Sequence changes in a minibinder designed against a Desulfosarcina DUF3024 protein

The target is a DUF3024 domain-containing protein from Desulfosarcina, or possibly one domain of it: MSFSEFELKRIDKLVGTFCRNRVPERARDQLRYSFRVEGQNVIVSEERNRRGKQEGWVVLDIARFRYVKSTRRWKLYWMRISGKWQLYEPCNEDKNLETLIEAIGKDTYGCFFG

The starting design is a helical minibinder of 91 residues: MKVSIKKIIEELERLYIHAIIRGKGELAEKYESLIKIAREEDLEEFAKALSELIEELEEKRKKGYEISASSLMDILEELEEELEERRRRRR

Structure prediction before any mutation:
């Protein structure tokens, strides 16, 4: 089951605003964030483009918000270097997506942004 | 090693950019040094240097600095497994 139009609009407002505001203007040619929705998952990706390199943008999925309909709660995962998603123990779930977005913004343990 | 050295270098390059953007030039220089060592593929030297940085960051964290080492610990774990595997294969 996918999100409703209203839910998608809210996700875009919250997660999209985070993605747009994460990078200072001076760094936007080197680093950017985007998100996509896959079923009940909202996945945040980081894209990097190092100056002086001829290669294009390198993409890494860094955070996954998974909505569990039965409990009406979001779960937060981070990407291990192995390529495995892991539940983010310090703030692993909440009914408010905003709370989890705040947690990744703080990134207390360097799991999302180092 | 389950994770390639190329992927480890890519993660260090990512940490470098984040340090630069946050204005942490000293930390960025340490990541740059680690990248150089990793490219030389002397995994024992790399693991030693990485362990030393992790210890330094954890001490700063105890003193209230907002610096973390979770990604570096993840890298070190993969690296040490590879070094142990190499020792087993040579026996």
């Amino acid at each position: 089951m996918s999100f409703s139009e209203f839910e998608l609009k809210r996700i875009d407002k919250l997660v999209g605003t985070f993605c747009r505001n994460r990078v200072p203007e001076r760094a936007r040619d080197q680093l950017r964030y985007s998100f996509r929705v896959e079923g009940q998952n909202v996945i945040v990706s980081e894209e990097r483009n190092r100056r002086g390199k001829q290669e294009g943008w390198v993409v890494l999925d860094i955070a996954r918000f998974r909505y569990v309909k039965s409990t009406r709660r979001w779960k937060l995962y981070w990407m291990r270097i192995s390529g495995k998603w892991q539940l983010y123990e310090p703030c692993n779930e909440d009914k408010n997506l905003e709370t989890l977005i705040e947690a990744i913004g703080k990134d207390t343990y360097g799991c999302f942004f180092g | 090693m389950k994770v390639s050295i190329k992927k480890i270098i890519e993660e260090l390059e990512r940490l470098y950019i984040h340090a630069i953007i946050r204005g942490k030039g000293e930390l960025a220089e340490k990541y740059e040094s680690l990248i150089k060592i990793a490219r030389e593929e002397d995994l024992e030297e790399f693991a030693k240097a990485l362990s030393e940085l992790i210890e330094e960051l954890e001490e700063k964290r105890k003193k209230g600095y907002e610096i973390s080492a979770s990604s570096l610990m993840d890298i070190l774990e993969e690296l040490e497994e590879e070094l142990e595997e190499r020792r087993r294969r040579r026996r």

The site combines strands, loops and the target's C-terminal tail. The binder's first helix runs past target Ile81, Glu46, Arg48 and Arg50, and reaches the tail at Phe112 to Gly114 and a hydrophobic patch around Leu31. Its fourth helix and the preceding loop meet target Arg80, Ile81, Tyr109 and Gly110. All structures and outcomes here are computational predictions, not measurements. Each mutant is built on, and compared with, the best design so far, called the incumbent. Mutations always refer to the binder.

Ile20Met + Glu77Ile is predicted to be harmless, and the starting design remains the incumbent. Ile20, in the first helix, only grazes target Arg26, and methionine finds no lasting partner. In the fourth helix, Ile77 gives up the glutamate's salt bridge to target Arg80. That bridge appears dispensable, perhaps because binder Asp74 also pairs with this arginine.

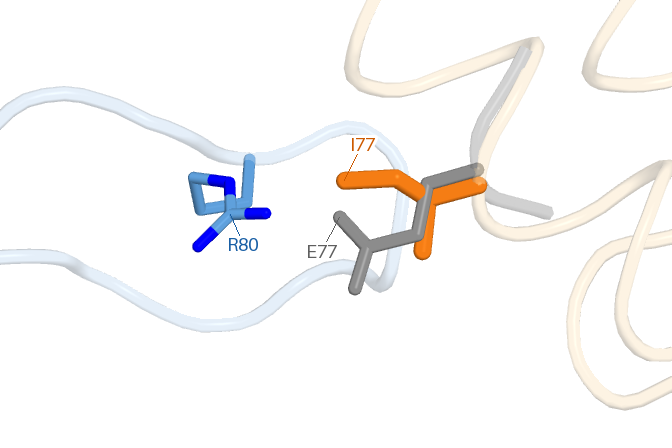
Glu77Ile beside target Arg80, with the old side chain in gray, the new one in orange and target residues in blue. Here and below, any dashes link polar atoms that lie close in one sampled model; a bond that most other predictions lack is treated as absent in the text.

Glu13Asp + Ile17Leu outperforms the starting design in silico and becomes the incumbent. Both positions lie in the first helix. The shorter Asp13 keeps the salt bridge to target Arg50 and now also packs against it. Whereas Ile17 merely brushes target Gln30, Leu17 packs against Gln30 and Arg48, and binder His18 gains contact with target Leu31. Arginine offers a hydrocarbon stem as well as a charge, so closer packing is a plausible explanation, although the credit cannot be divided.

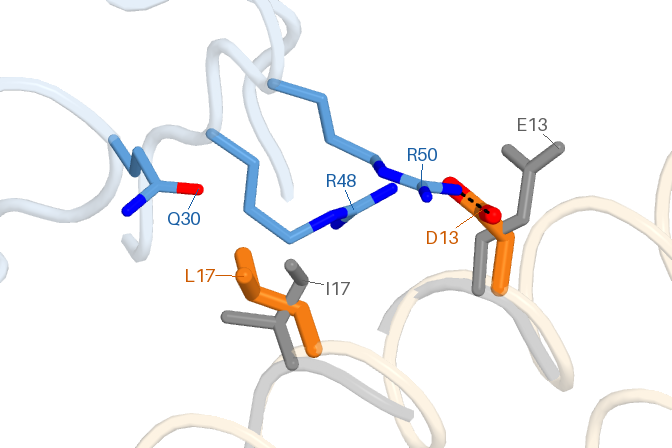
Glu13Asp and Ile17Leu with target Gln30, Arg48 and Arg50.

Tyr16Ser + Ile67Val is predicted to improve binding further, and both mutations are carried forward. In the first helix, a ring lying against target Arg50 gives way to a small hydroxyl group that hydrogen-bonds to it. Loop position 67 has no stable target contact with either residue. Binder Asp13 adds a backbone hydrogen bond to Arg50, and Glu32 in the second helix forms salt bridges with target Arg50 and Lys53, while Leu17 leaves Gln30. Removing the ring may let this basic loop settle among the binder's acidic groups.

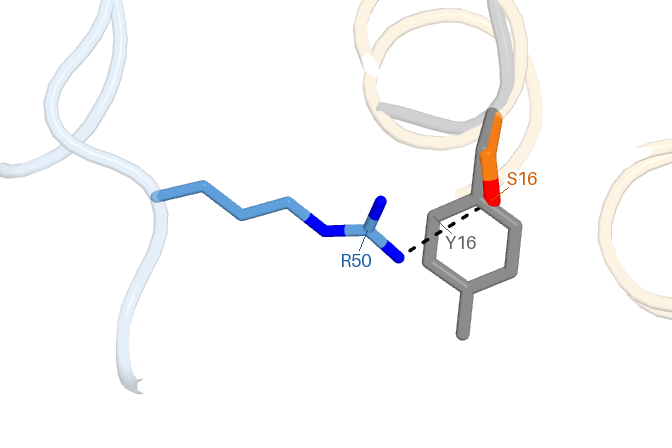
Tyr16Ser beside target Arg50.

Ile21Ser + Ser70Asn is far less likely to bind, by the model. Ile21, in the first helix, packs against target Pro24, Ala27 and Leu31, a hydrophobic patch that a small polar residue covers poorly. The binder adopts a different pose, with Ser21 contacting target Arg22 and Phe113 instead. In the fourth helix, Asn70 loses the serine's hydrogen bond to the backbone of target Tyr109. The lost hydrophobic anchor is the likelier cause, though neither mutation is tested alone.

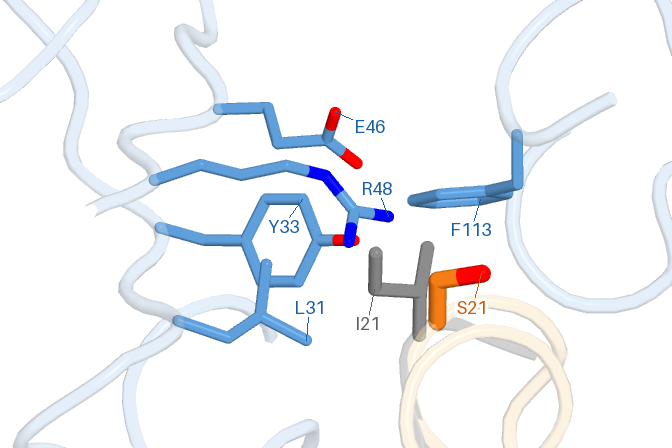
Ile21Ser, with the old binder laid onto the new pose and target Leu31, Tyr33, Glu46, Arg48 and Phe113 drawn.

Ala47Arg + Asp74Glu leaves predicted binding about the same and is not retained. Position 47, in the third helix, stays clear of the target. Glu74 preserves the aspartate's interactions with target Arg80 and Ile81, and its extra length reaches target Trp78. Binder Ser16 and Ser70 lose their hydrogen bonds, which suggests that neither bond is essential or that new packing compensates.

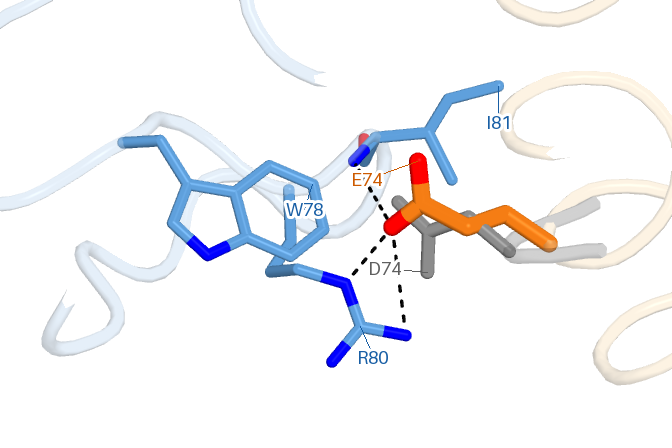
Asp74Glu with target Trp78, Arg80 and Ile81.

Asp74Glu + Arg90Gly likewise performs on a par with the incumbent in silico. Position 90, near the binder's C-terminus, makes no persistent target contact before or after. Glu74 again reaches target Trp78, and binder Arg61 gains a hydrogen bond to the backbone of target Thr108, but binder Ser68 and Ser70 loosen their hold on target Tyr109. These gains and losses may cancel.

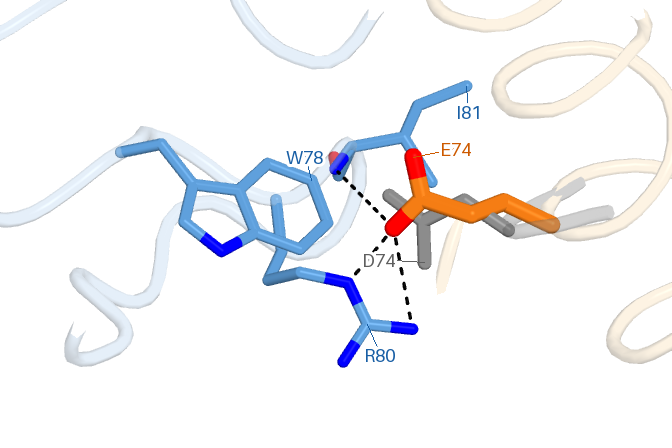
Asp74Glu shown against target Trp78, Arg80 and Ile81.

Lys7Arg + Leu12Ala is predicted to impair binding. Lys7, early in the first helix, packs against target Ile81 and hydrogen-bonds to its backbone. Arginine keeps the packing but not the bond, so its flat guanidinium group may fit less well than lysine's compact amine. Position 12 has no steady target contact, although shrinking it could weaken the binder's own fold.

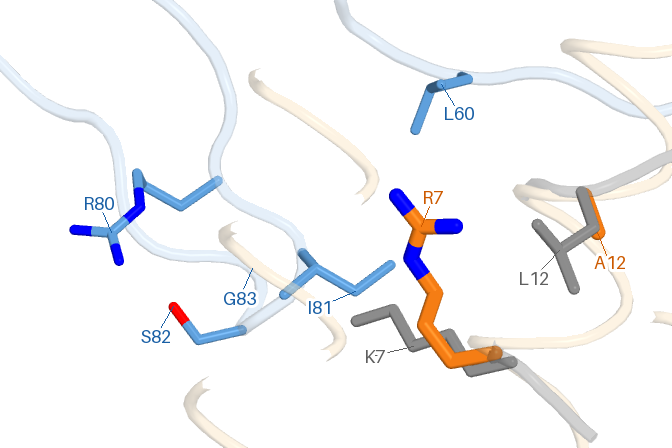
Lys7Arg and Leu12Ala with target Leu60, Arg80, Ile81, Ser82 and Gly83.

Leu17Val + Arg22Leu underperforms by a wide margin in silico. The incumbent's Leu17 rests against target Arg48 and Arg50, which the shorter valine hardly reaches, and binder Asp13 and Ser16 lose their hydrogen bonds to Arg50. Further along the first helix, Leu22 cannot replace the arginine's hydrogen bonds to the backbone of target Phe113 and Gly114. Two parts of the interface weaken together, so this mutant alone cannot assign the loss.

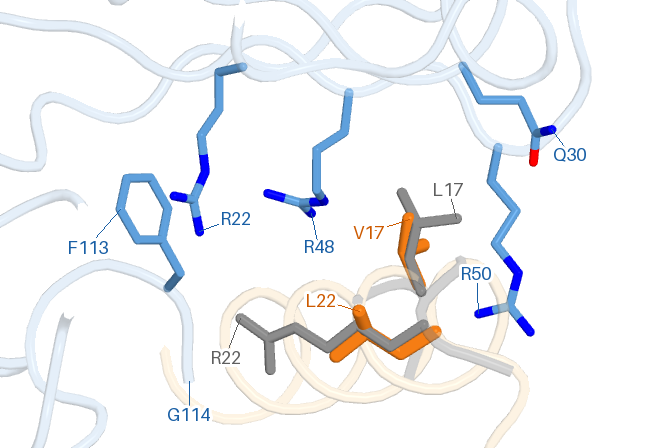
Leu17Val and Arg22Leu with target Arg22, Gln30, Arg48, Arg50, Phe113 and Gly114.

For Val3Phe + Asp74Glu, the model predicts essentially no change. Val3, in the N-terminal loop, packs against target Ile81 and Ser82, whereas the larger phenylalanine makes no lasting contact. Glu74 again adds target Trp78. Since it brings no net gain in the earlier pairings, the valine's packing is probably a minor contribution.

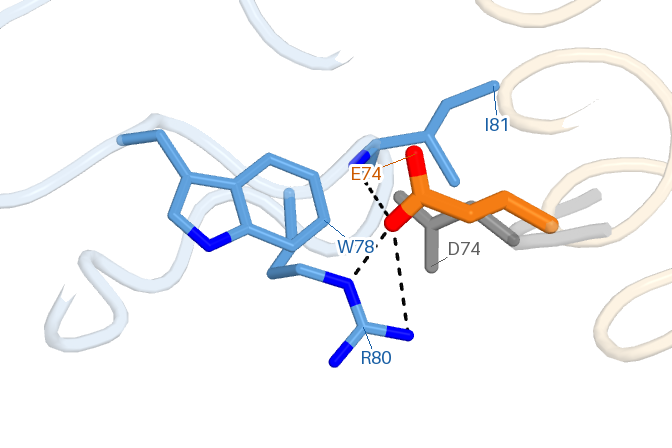
Asp74Glu alongside target Trp78, Arg80 and Ile81.

Asp13Glu + Leu17Ala is predicted to be harmful. In the incumbent, Asp13 packs against and forms salt bridges with both target Arg50 and Lys53. Glutamate retains only the bridge to Arg50, while Ala17 scarcely reaches target Arg48. Binder Ser16 and Glu32 also lose bonds to Arg50. Together with the earlier gain at these positions, this suggests that the right charge is not enough without a close fit.

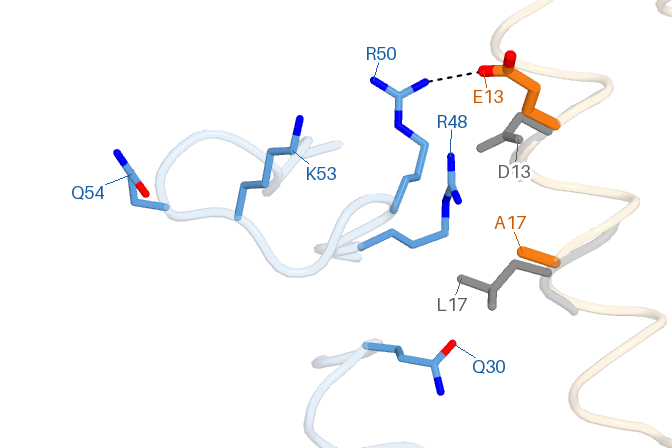
Asp13Glu and Leu17Ala with target Gln30, Arg48, Arg50, Lys53 and Gln54.

Glu11Lys + Asp74Glu is less likely to bind than the incumbent, by the model. Position 11, in the first helix, packs against target Ile81 with either side chain, and Glu74 behaves as before. Its tolerance elsewhere points toward Lys11, but the contacts offer no clear explanation. An added positive charge may be unwelcome near so basic a surface.

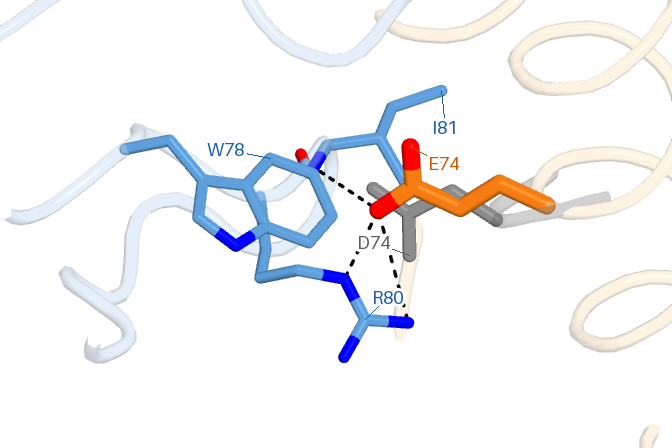
Asp74Glu next to target Trp78, Arg80 and Ile81.

Glu11Arg + Arg14Ile is predicted to impair binding severely. Arg11 still packs against target Ile81. Arg14, in the middle of the first helix, forms a salt bridge with target Glu46, hydrogen-bonds to the backbone of target Phe112 and packs against target Glu46, Arg48 and Leu60. Isoleucine keeps only the Arg48 contact. Losing these polar anchors probably dominates, although the charge reversal at position 11 may add to the cost.

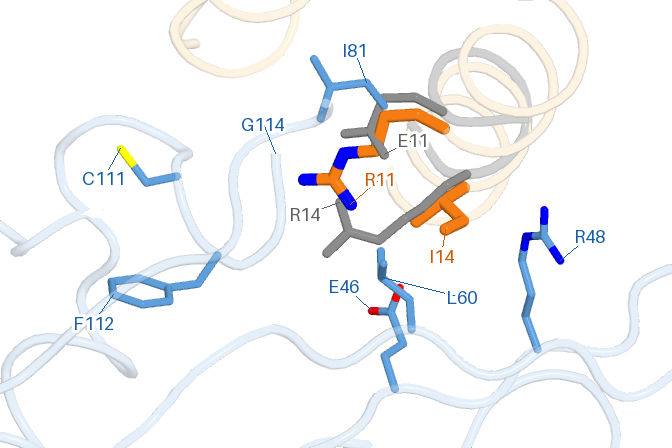
Arg14Ile and Glu11Arg with target Glu46, Arg48, Leu60, Ile81, Cys111, Phe112 and Gly114.

Arg22Asp + Glu32Val is predicted to be harmless, though it does not displace the incumbent. Asp22 loses the hydrogen bonds to the target's tail, and Val32 loses the salt bridges to target Arg50 and Lys53. Removing a positive charge near the target's own Arg22 may offset some of this. The result suggests that both binder residues are replaceable, and that Leu17Val + Arg22Leu suffers more from the valine than from the missing arginine.

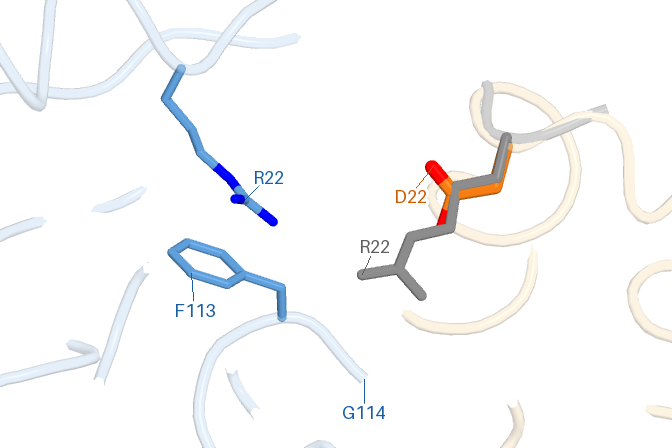
Arg22Asp with target Arg22, Phe113 and Gly114.

Arg14Ser + Ile20Val falls far below the incumbent in silico. Ser14 can hydrogen-bond to target Glu46, but it loses the salt bridge, the packing and the bond to target Phe112. Position 20 gives up only a glancing contact with target Arg50. Large losses now accompany both a hydrophobic and a small polar replacement for Arg14, implying that its length and charge are needed together.

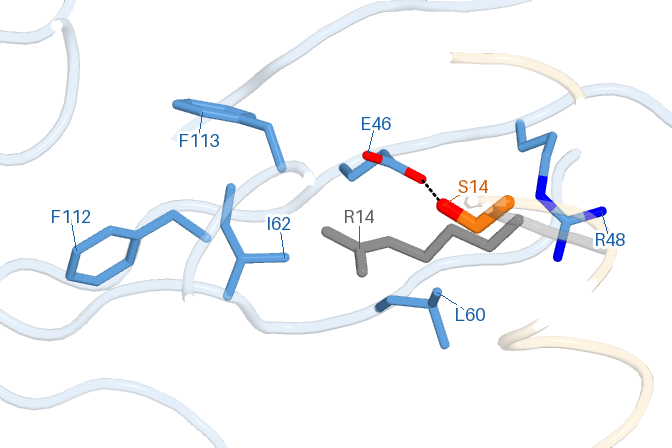
Arg14Ser with target Glu46, Arg48, Leu60, Ile62, Phe112 and Phe113.

With Lys7Trp + Asp74Glu, binding is predicted to weaken. The bulky tryptophan neither packs against target Ile81 nor bonds to its backbone, while Glu74 makes its usual contacts. Both replacements for Lys7 lose that hydrogen bond and both mutants underperform, making it a plausible common cause.

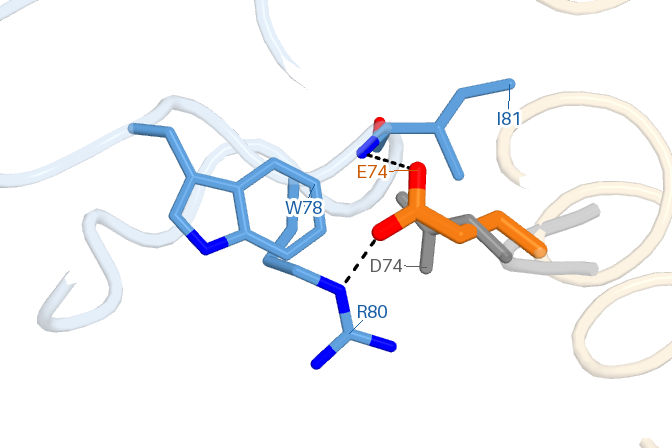
Asp74Glu near target Trp78, Arg80 and Ile81.

Leu15Trp + Ile20Phe underperforms in silico. In the first helix, Trp15 extends the leucine's contact with target Gly114 to Phe113, whereas Phe20 has no stable target contact, and binder Ser16 loses its bond to target Arg50. These changes do not readily explain the decline, although two large rings may be hard to accommodate.

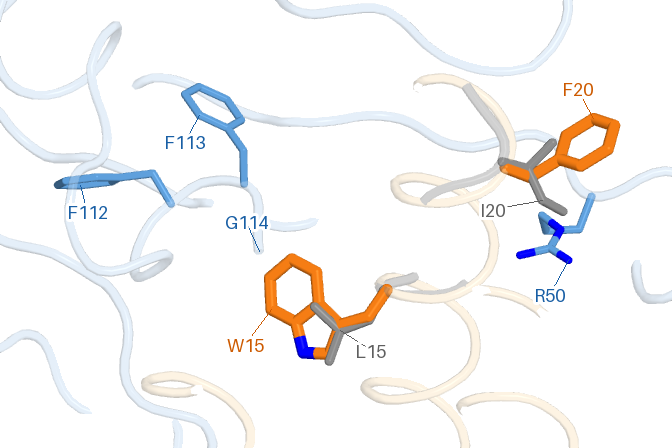
Leu15Trp and Ile20Phe with target Arg50, Phe112, Phe113 and Gly114.

The best design overall carries Glu13Asp + Tyr16Ser + Ile17Leu + Ile67Val. It outperforms the starting design in silico, and its interface is modelled with confidence: MKVSIKKIIEELDRLSLHAIIRGKGELAEKYESLIKIAREEDLEEFAKALSELIEELEEKRKKGYEVSASSLMDILEELEEELEERRRRRR

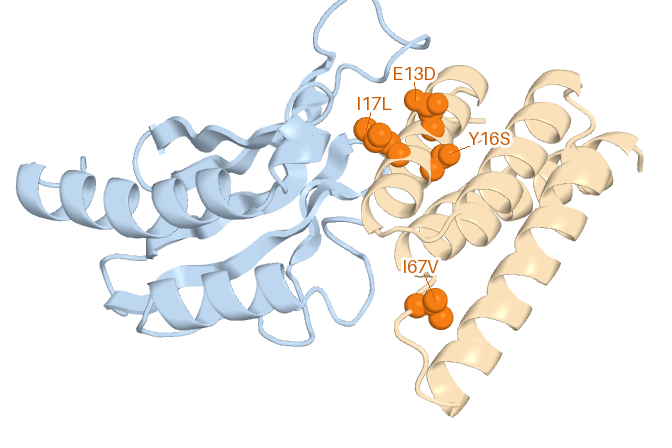
The final complex, with the target in pale blue, the binder in pale orange and side chains that differ from the start as orange spheres.

The predictions favor a binder whose first helix carries the interface, with the caveat that every mutation is tested in a pair. The strongest case is for Arg14, reaching target Glu46 and the tail backbone, followed by hydrophobic Ile21 on the patch around target Leu31. Near target Arg48, Arg50 and Lys53, the model prefers a short acid at 13, a small polar residue at 16 and leucine at 17. Lysine at 7 suits the backbone of target Ile81, and either acid serves at 74 opposite target Arg80. Binder His18 and the serines at 68, 70 and 71 also contact the target, but their individual contributions are unresolved, while positions 3, 22, 32 and 77 appear more forgiving. The predictions argue against replacing Arg14 or Lys7, shrinking positions 17 or 21, placing a positive charge at 11, or putting large rings at 15 and 20 together.